Interviewer: The target is a bacterial DUF4440 domain-containing protein, and its site spans helices, strands and loops. The binder is a nanobody of 124 residues.

The target sequence is: MNNDLNLVMLLERELLHPTTRANKQRIHALLSDDFQEVGASGQAFGKETVLAALPNESETTFSVHEMQAQQLSSDVILVTYRLEKHHAETMANSLRSSLWVRGSEHWKMRYHQGTLIR

The starting nanobody is: QVQLQESGGGLVQAGDSLRLSCAASGRTSSIFAAGWFRQAPGKEREFVAGIIWKVGLTHYADFVKGRFTISRDNVKNTVYLQMNSLKPEDTAVYYCAASTTWELLEDPEDADYWGQGTQVTVSS

Here is the predicted structure of the unmutated complex.
Amino acid sequence: MNNDLNLVMLLERELLHPTTRANKQRIHALLSDDFQEVGASGQAFGKETVLAALPNESETTFSVHEMQAQQLSSDVILVTYRLEKHHAETMANSLRSSLWVRGSEHWKMRYHQGTLIR
Amino acid sequence: QVQLQESGGGLVQAGDSLRLSCAASGRTSSIFAAGWFRQAPGKEREFVAGIIWKVGLTHYADFVKGRFTISRDNVKNTVYLQMNSLKPEDTAVYYCAASTTWELLEDPEDADYWGQGTQVTVSS
């Protein structure tokens, strides 16, 4: 239980690392095939869109704050945190939630959503 | 570094159409999403339309109601906004924007890069 929570929080942080975000093979391994992210407009996109559209490089960095993980079942973990997105001289804050699911032996992100805060 | 340059604004009459262009240059391979925002006098900058650069997935603000269409030409690194059935309330400065993270452009704070803007004026 606690080992799974710590692992999933590490995986969430890994997905925010610039090296991982430029690595399509690692992203493919960390997202479930039915992964979905939904924007403020209600528009959704999935794993194939992420993999096809990933930029090769980014000047954006992230700072994670107040990350928590909650076991919802033996195979489902909810992660929540506040994200600071830094680009040049600008910064944006958002609250993030992710659902991680375990199939046979690996945790994969099933769902992600962010809400901008001021 | 990405540079965005809008063109195609102008003065038109209500009911007319206008096509805006946004040419991207520099490290355009870093772009995840591109889109259009607008700012009317005395108002905050508001989302109009967005597109995920490499795949062409589009999304729109509710007020668009099928009147505007966003598209892109990946060879020219250009994003277009076709505006049909223009109304006086569409009068604004239209800004091209781009983001470099895997998130939709839906709020000005999502944008990492901005163009200088192009004026659209719709007379009654």

How are the edits judged?

Designer: Every structure and outcome here is a computed prediction, with no lab measurement behind it. Each variant is made from the running best and compared with it. Numbering is sequential along each chain and follows no antibody scheme.

Interviewer: The first variant pairs W102G and D107N in the binder's CDR3 loop. Trp102 rests against target Arg21, Ile27, Val50 and Leu54, while Asp107 touches target Leu116 and forms a salt bridge with Arg118. Where does it land relative to the start?

Designer: Below it in predicted binding, with no reliable pose. Losing the large ring, the charge or both could be responsible. The starting design stays.

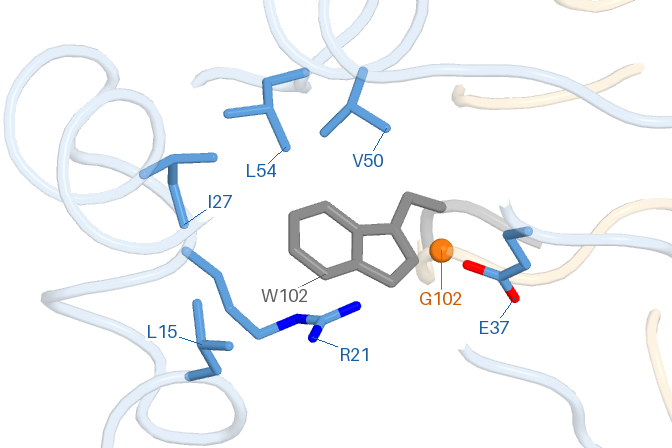
W102G overlaid on the earlier pose near target Arg21, Ile27, Val50 and Leu54, with the old residue gray, the new one orange and the target blue. In every panel, a dashed line is a polar contact in that particular model; a bond that most other predictions lack is treated as absent in the text.

Interviewer: D107Y alone replaces that aspartate beside target Leu116 and Arg118. Is it likely to harm binding?

Designer: No, it is predicted to help, and it becomes the running best. Tyr107 lies against target Ala40 and Leu116, so added nonpolar contact may outweigh the lost salt bridge. Elsewhere, binder Trp102 picks up target Pro55, while binder Arg27, Phe32 and Lys54 lose interactions.

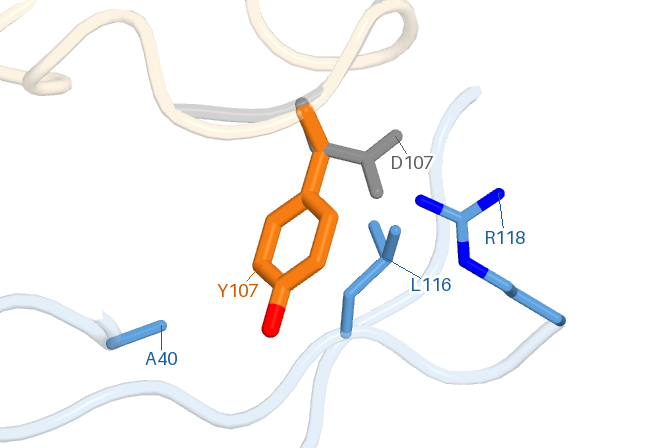
D107Y beside target Ala40, Leu116 and Arg118.

Interviewer: Binder Leu104, in CDR3, sits against target Gln43 and Phe45. Would L104F compromise the hold?

Designer: Yes, the predicted hold is far weaker, and the binder cannot be placed with confidence. The larger, stiffer ring may not fit these surroundings as they stand.

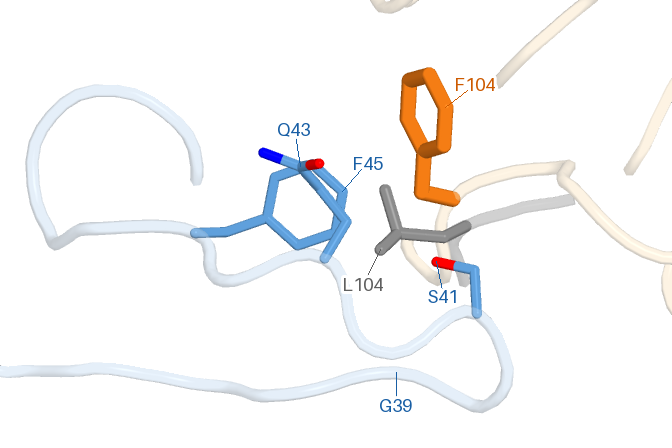
L104F near target Gly39, Ser41, Gln43 and Phe45.

Interviewer: Now L104F comes with K54Y in CDR2, where Lys54 only grazes target Ala52, Ala53 and Leu54. Does the pair tend to improve or spoil binding?

Designer: It spoils predicted binding badly, leaving no dependable pose. L104F does that alone, so all this shows is that Tyr54 fails to rescue it.

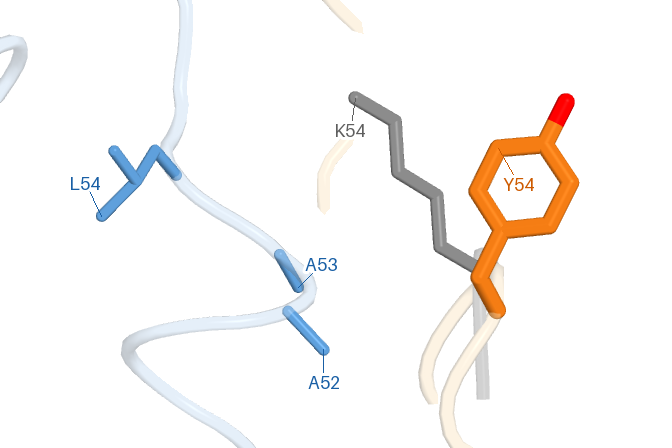
K54Y overlaid on the earlier pose beside target Ala52, Ala53 and Leu54.

Interviewer: Glu106 in CDR3 lies along target Gly39, Ala40 and Ser41, hydrogen bonding to the backbone of the last two and to the serine side chain. Would E106W tighten or loosen the grip?

Designer: Loosen it greatly, by prediction, and no convincing pose emerges. A carboxylate can accept several hydrogen bonds from a short loop, which a bulky indole probably cannot replace.

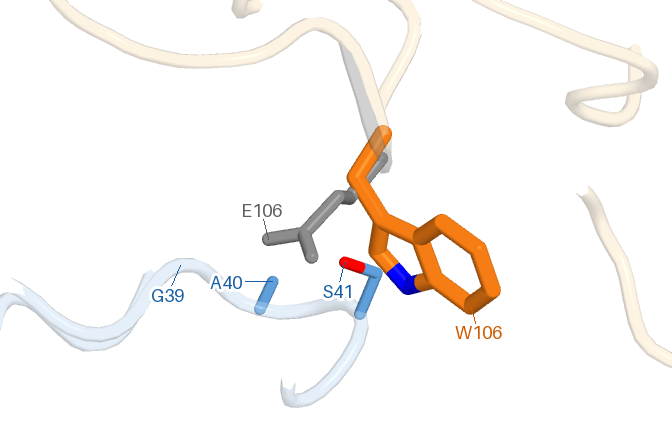
E106W beside target Gly39, Ala40 and Ser41.

Interviewer: Tyr113 in CDR3 hydrogen bonds to target Glu59 and His87 and leans on the histidine. What does Y113R do to complex formation?

Designer: It is predicted to disfavor it. The placement is uncertain, but arginine's possible attraction to Glu59 seems a poor trade for the tyrosine's ring and hydroxyl.

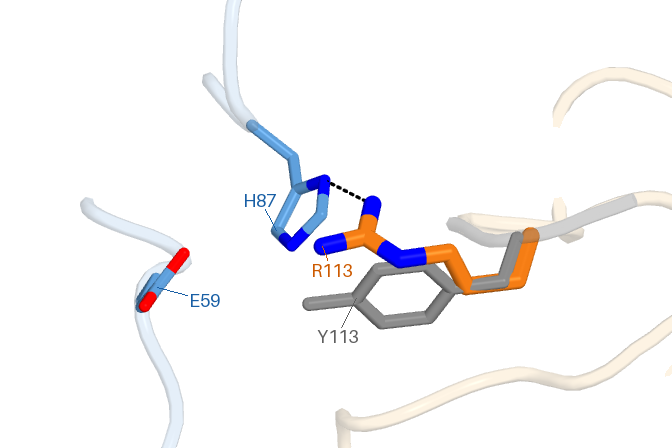
Y113R beside target Glu59 and His87.

Interviewer: Take W102F with L104F. Binder Trp102 now touches target Arg21, Ile27, Val50 and Pro55 and hydrogen bonds to the Ala53 backbone; Leu104 still meets target Gln43 and Phe45. Where does this variant land?

Designer: Far below the running best in the predictions, without a trustworthy pose. Phenylalanine lacks tryptophan's reach and hydrogen bond donor, but L104F alone could account for the drop.

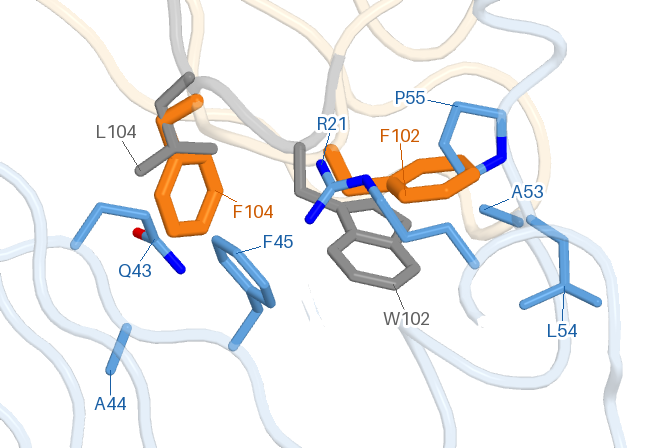
W102F and L104F overlaid on the earlier pose near target Arg21, Gln43, Phe45, Ala53 and Pro55.

Interviewer: L57F changes a CDR2 leucine touching target Gln43, and E106V replaces the glutamate bonded to target Ala40 and Ser41. Is the combination likely to be harmful?

Designer: Yes, it is expected to be very harmful, and the pose is unresolved. Valine cannot make the glutamate's side-chain hydrogen bonds, a plausible cause, though Phe57 may contribute.

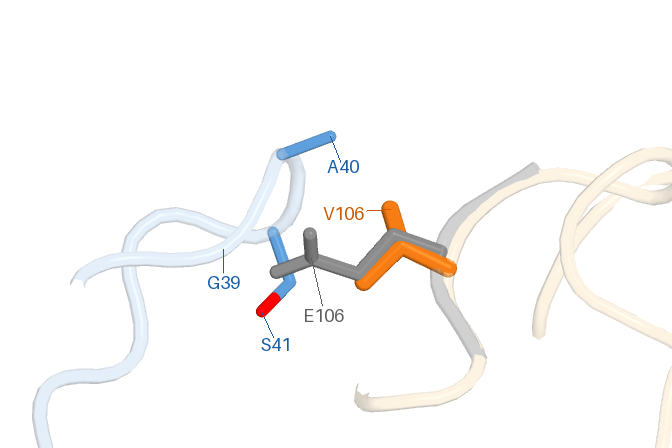
E106V beside target Gly39, Ala40 and Ser41.

Interviewer: W102E and E106L replace the tryptophan against target Ile27 and Val50 and that same glutamate. Would they compromise the hold?

Designer: Yes, severely in the model, with no credible placement. A charge enters a largely nonpolar patch while a hydrogen bonding group becomes hydrocarbon. Either mismatch might be enough.

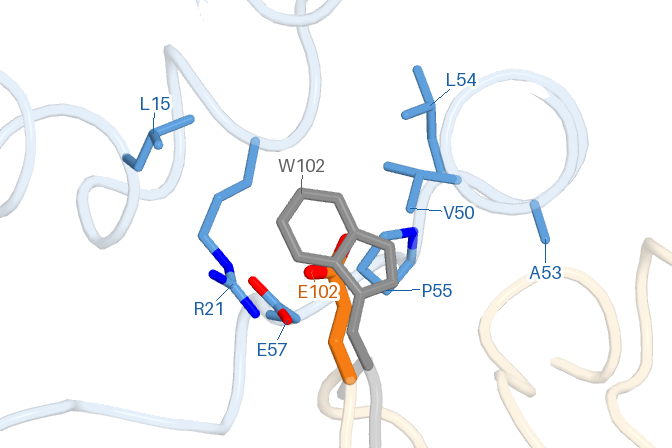
W102E overlaid on the earlier pose near target Arg21, Val50, Leu54 and Pro55.

Interviewer: K54L changes the lysine skimming target Ala52 to Leu54, and T101Q changes a CDR3 threonine nestled against target Thr60 and Phe62. Do they improve or spoil binding?

Designer: They are predicted to spoil it by a wide margin. Glutamine may be too long for the threonine's space, but there is no firm pose to inspect, and neither edit is isolated.

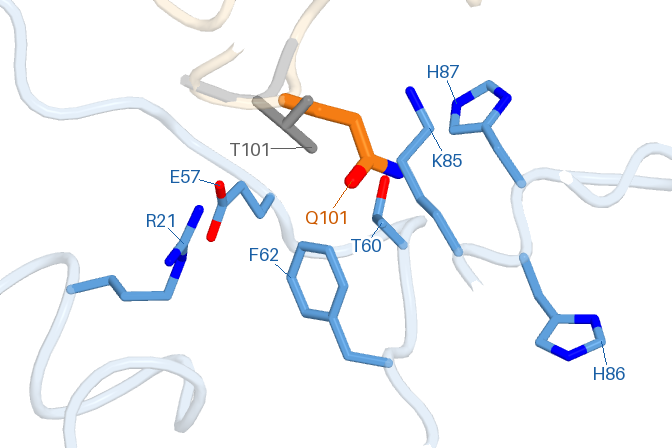
T101Q overlaid on the earlier pose near target Thr60, Phe62 and Lys85.

Interviewer: What about L57K with L104F? Both binder leucines touch target Gln43, and Leu104 also meets Phe45. Would the grip tighten or loosen?

Designer: The modelled grip tightens, and both edits join D107Y in the running best. Lys57 lies against target Phe45, while Phe104 covers target Gly39, Gln43, Ala44 and Phe45. Binder Thr100 and Thr101 gain hydrogen bonds to target Thr60 and Lys85, respectively.

L104F alone fares far worse on the same background, so its effect depends on position 57. Perhaps the flexible lysine leaves room that a branched leucine does not. No variant shows what L57K does alone.

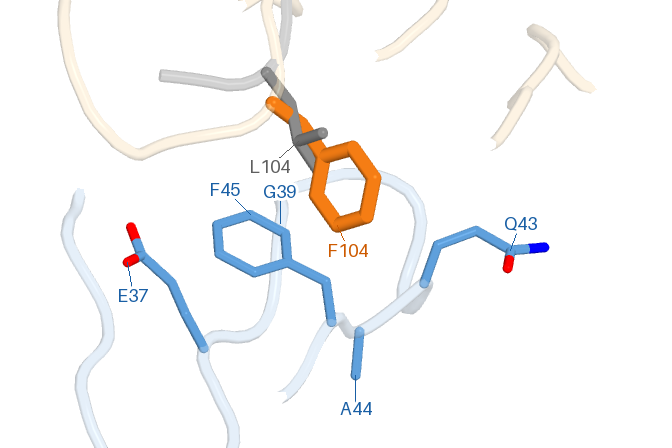
L104F among target Gly39, Gln43, Ala44 and Phe45.

Interviewer: H59L changes a CDR2 histidine touching target Gln43, and F104T replaces that newly placed ring. Where does the pair land?

Designer: Below the running best, as computed. Leu59 still reaches target Gln43, but Thr104 keeps only target Phe45, with which binder Ile52 and Lys57 lose contact. Poorer coverage of this strand is a likely reason, although H59L may share the blame.

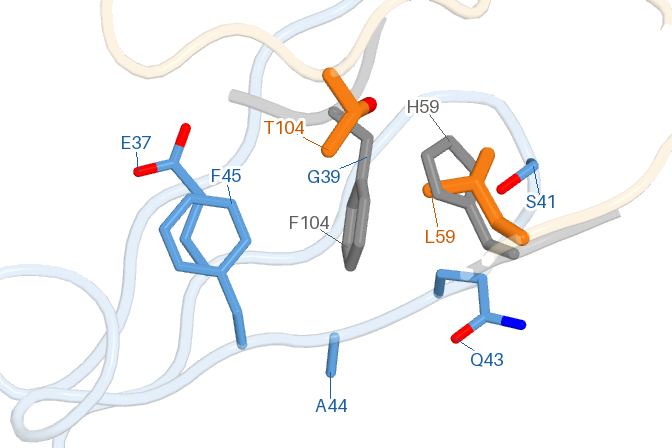
F104T and H59L near target Gly39, Gln43, Ala44 and Phe45.

Interviewer: Arg27 in CDR1 only brushes target Glu59 at this point. Is R27E likely to harm binding?

Designer: Yes, the predicted harm is large, and the binder has no well-defined placement. The reversal probably sets a negative charge near target Glu57 and Glu59. Charges can matter without close contact.

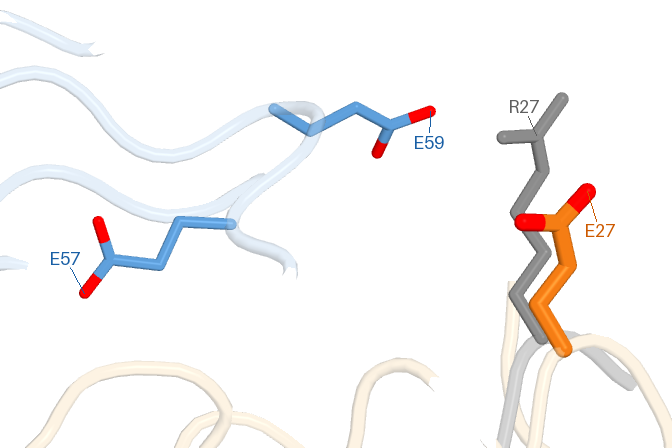
R27E near target Glu57 and Glu59.

Interviewer: Binder Trp102 currently rests on target Arg21 and Val50, and Tyr113 bonds to target Glu59 and His87. Would W102F with Y113S compromise the hold?

Designer: Yes, the expected hold is much weaker, with no pose secure enough to read. Shrinking both aromatic residues probably removes useful surface, but their shares cannot be separated.

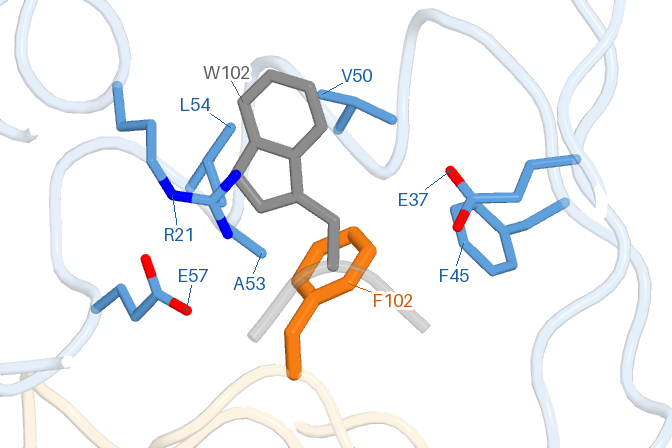
W102F near target Arg21, Phe45, Val50 and Leu54.

Interviewer: Binder Glu106 still hydrogen bonds to target Ala40 and Ser41. Does E106F tend to improve or spoil binding?

Designer: It tends to spoil it in the predictions. Phe106 touches target Ser41 without the hydrogen bonds, and binder Ile52 loses target Phe45 and Thr49. As with the other replacements here, nonpolar contact seems unable to stand in for the carboxylate.

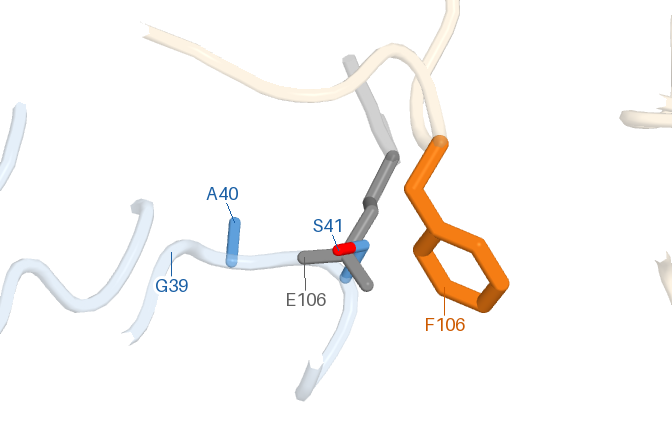
E106F beside target Gly39, Ala40 and Ser41.

Interviewer: Glu103 in CDR3 forms a salt bridge with target Arg96 and sits near the like charge of target Glu37. What is the outlook for complex formation with E103G?

Designer: It is predicted to be favored, and the edit is carried forward. Gly103 hardly reaches target Glu37 and Phe45, but binder Trp102 gains a hydrogen bond to Glu37. Relief from repulsion, perhaps helped by a freer backbone, seems to outweigh losing the salt bridge and some packing by binder Phe32 and Thr101.

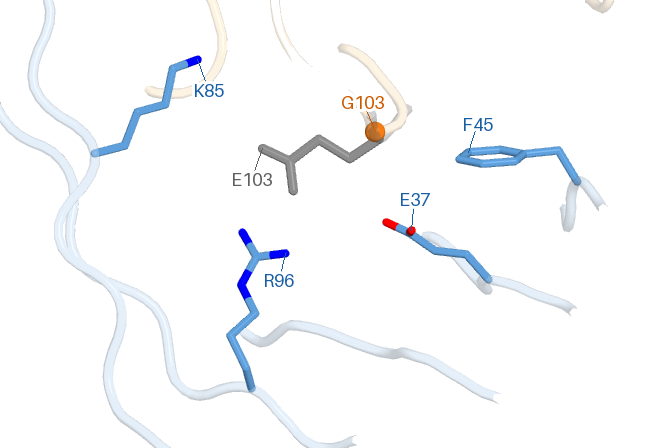
E103G near target Glu37, Phe45, Lys85 and Arg96.

Interviewer: Glu109 in CDR3 touches target Ala92 and Leu116 and forms a salt bridge with Arg118. Would E109D tighten or loosen the grip?

Designer: Loosen it, according to the model. Asp109 keeps the packing but loses the salt bridge, presumably because the same charge now sits on a side chain one carbon shorter.

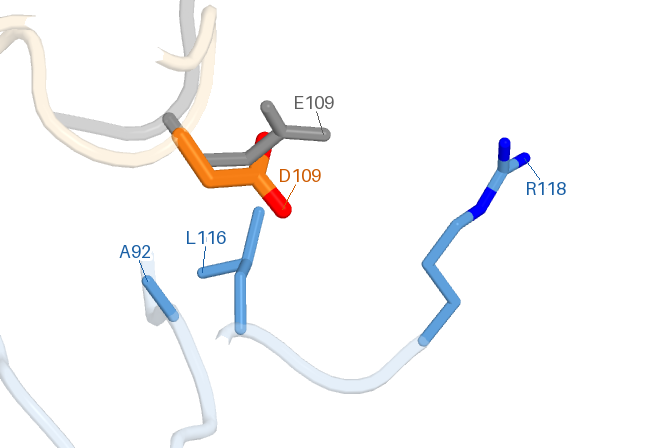
E109D beside target Ala92, Leu116 and Arg118.

Interviewer: Binder Arg27 now forms salt bridges with target Glu57 and Glu59. Where does R27Y land?

Designer: Below the running best in predicted binding. Tyr27 settles against target Asn56, and the salt bridges are gone. Together with R27E, this suggests that the acidic loop prefers a positive partner.

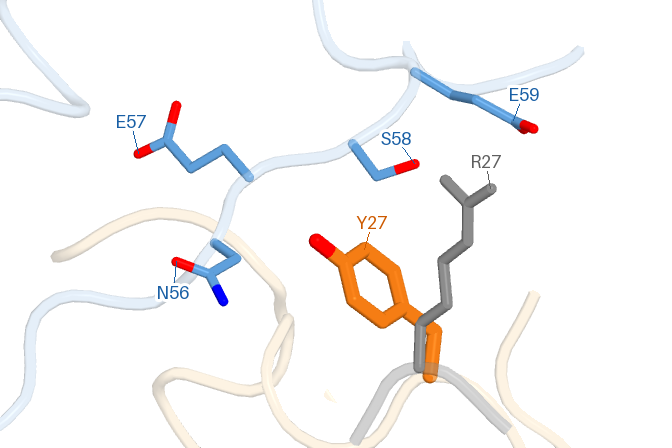
R27Y near target Asn56, Glu57, Ser58 and Glu59.

Interviewer: Which design is best overall?

Designer: The one carrying L57K, E103G, L104F and D107Y. It is predicted to bind far better than the start, though confidence in its interface is moderate.

Its sequence is: QVQLQESGGGLVQAGDSLRLSCAASGRTSSIFAAGWFRQAPGKEREFVAGIIWKVGKTHYADFVKGRFTISRDNVKNTVYLQMNSLKPEDTAVYYCAASTTWGFLEYPEDADYWGQGTQVTVSS

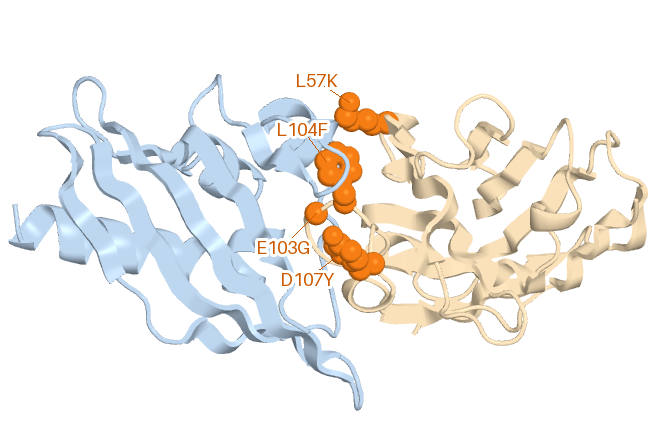
The whole final complex, with the target pale blue, the binder pale orange and the side chains that differ from the start as orange spheres.

Interviewer: What does this target want from a binder?

Designer: The predictions favor an interface carried mainly by CDR3, with aromatic side chains on the target's nonpolar patches. Binder Tyr107 covers target Ala40 and Leu116. Binder Phe104 covers the strand around target Phe45, but is favored with Lys57 and disfavored with Leu57. Binder Trp102 sits among target Arg21, Ile27, Phe45, Val50 and Leu54 and looks worth keeping, although it is never edited alone.

The polar positions appear to need specific chemistry: glutamate at binder 106 for the target's Ala40 and Ser41 loop, glutamate at 109 to reach target Arg118, arginine at 27 for target Glu57 and Glu59, and tyrosine at 113 for target Glu59 and His87. At binder 103, a small, uncharged glycine is favored.

The predictions argue against placing acids beside the target's Glu37 or its acidic loop, trading the hydrogen bonds at binder 106 for hydrophobic bulk, shortening the side chain at 109, or enlarging 104 without considering its neighbor at 57.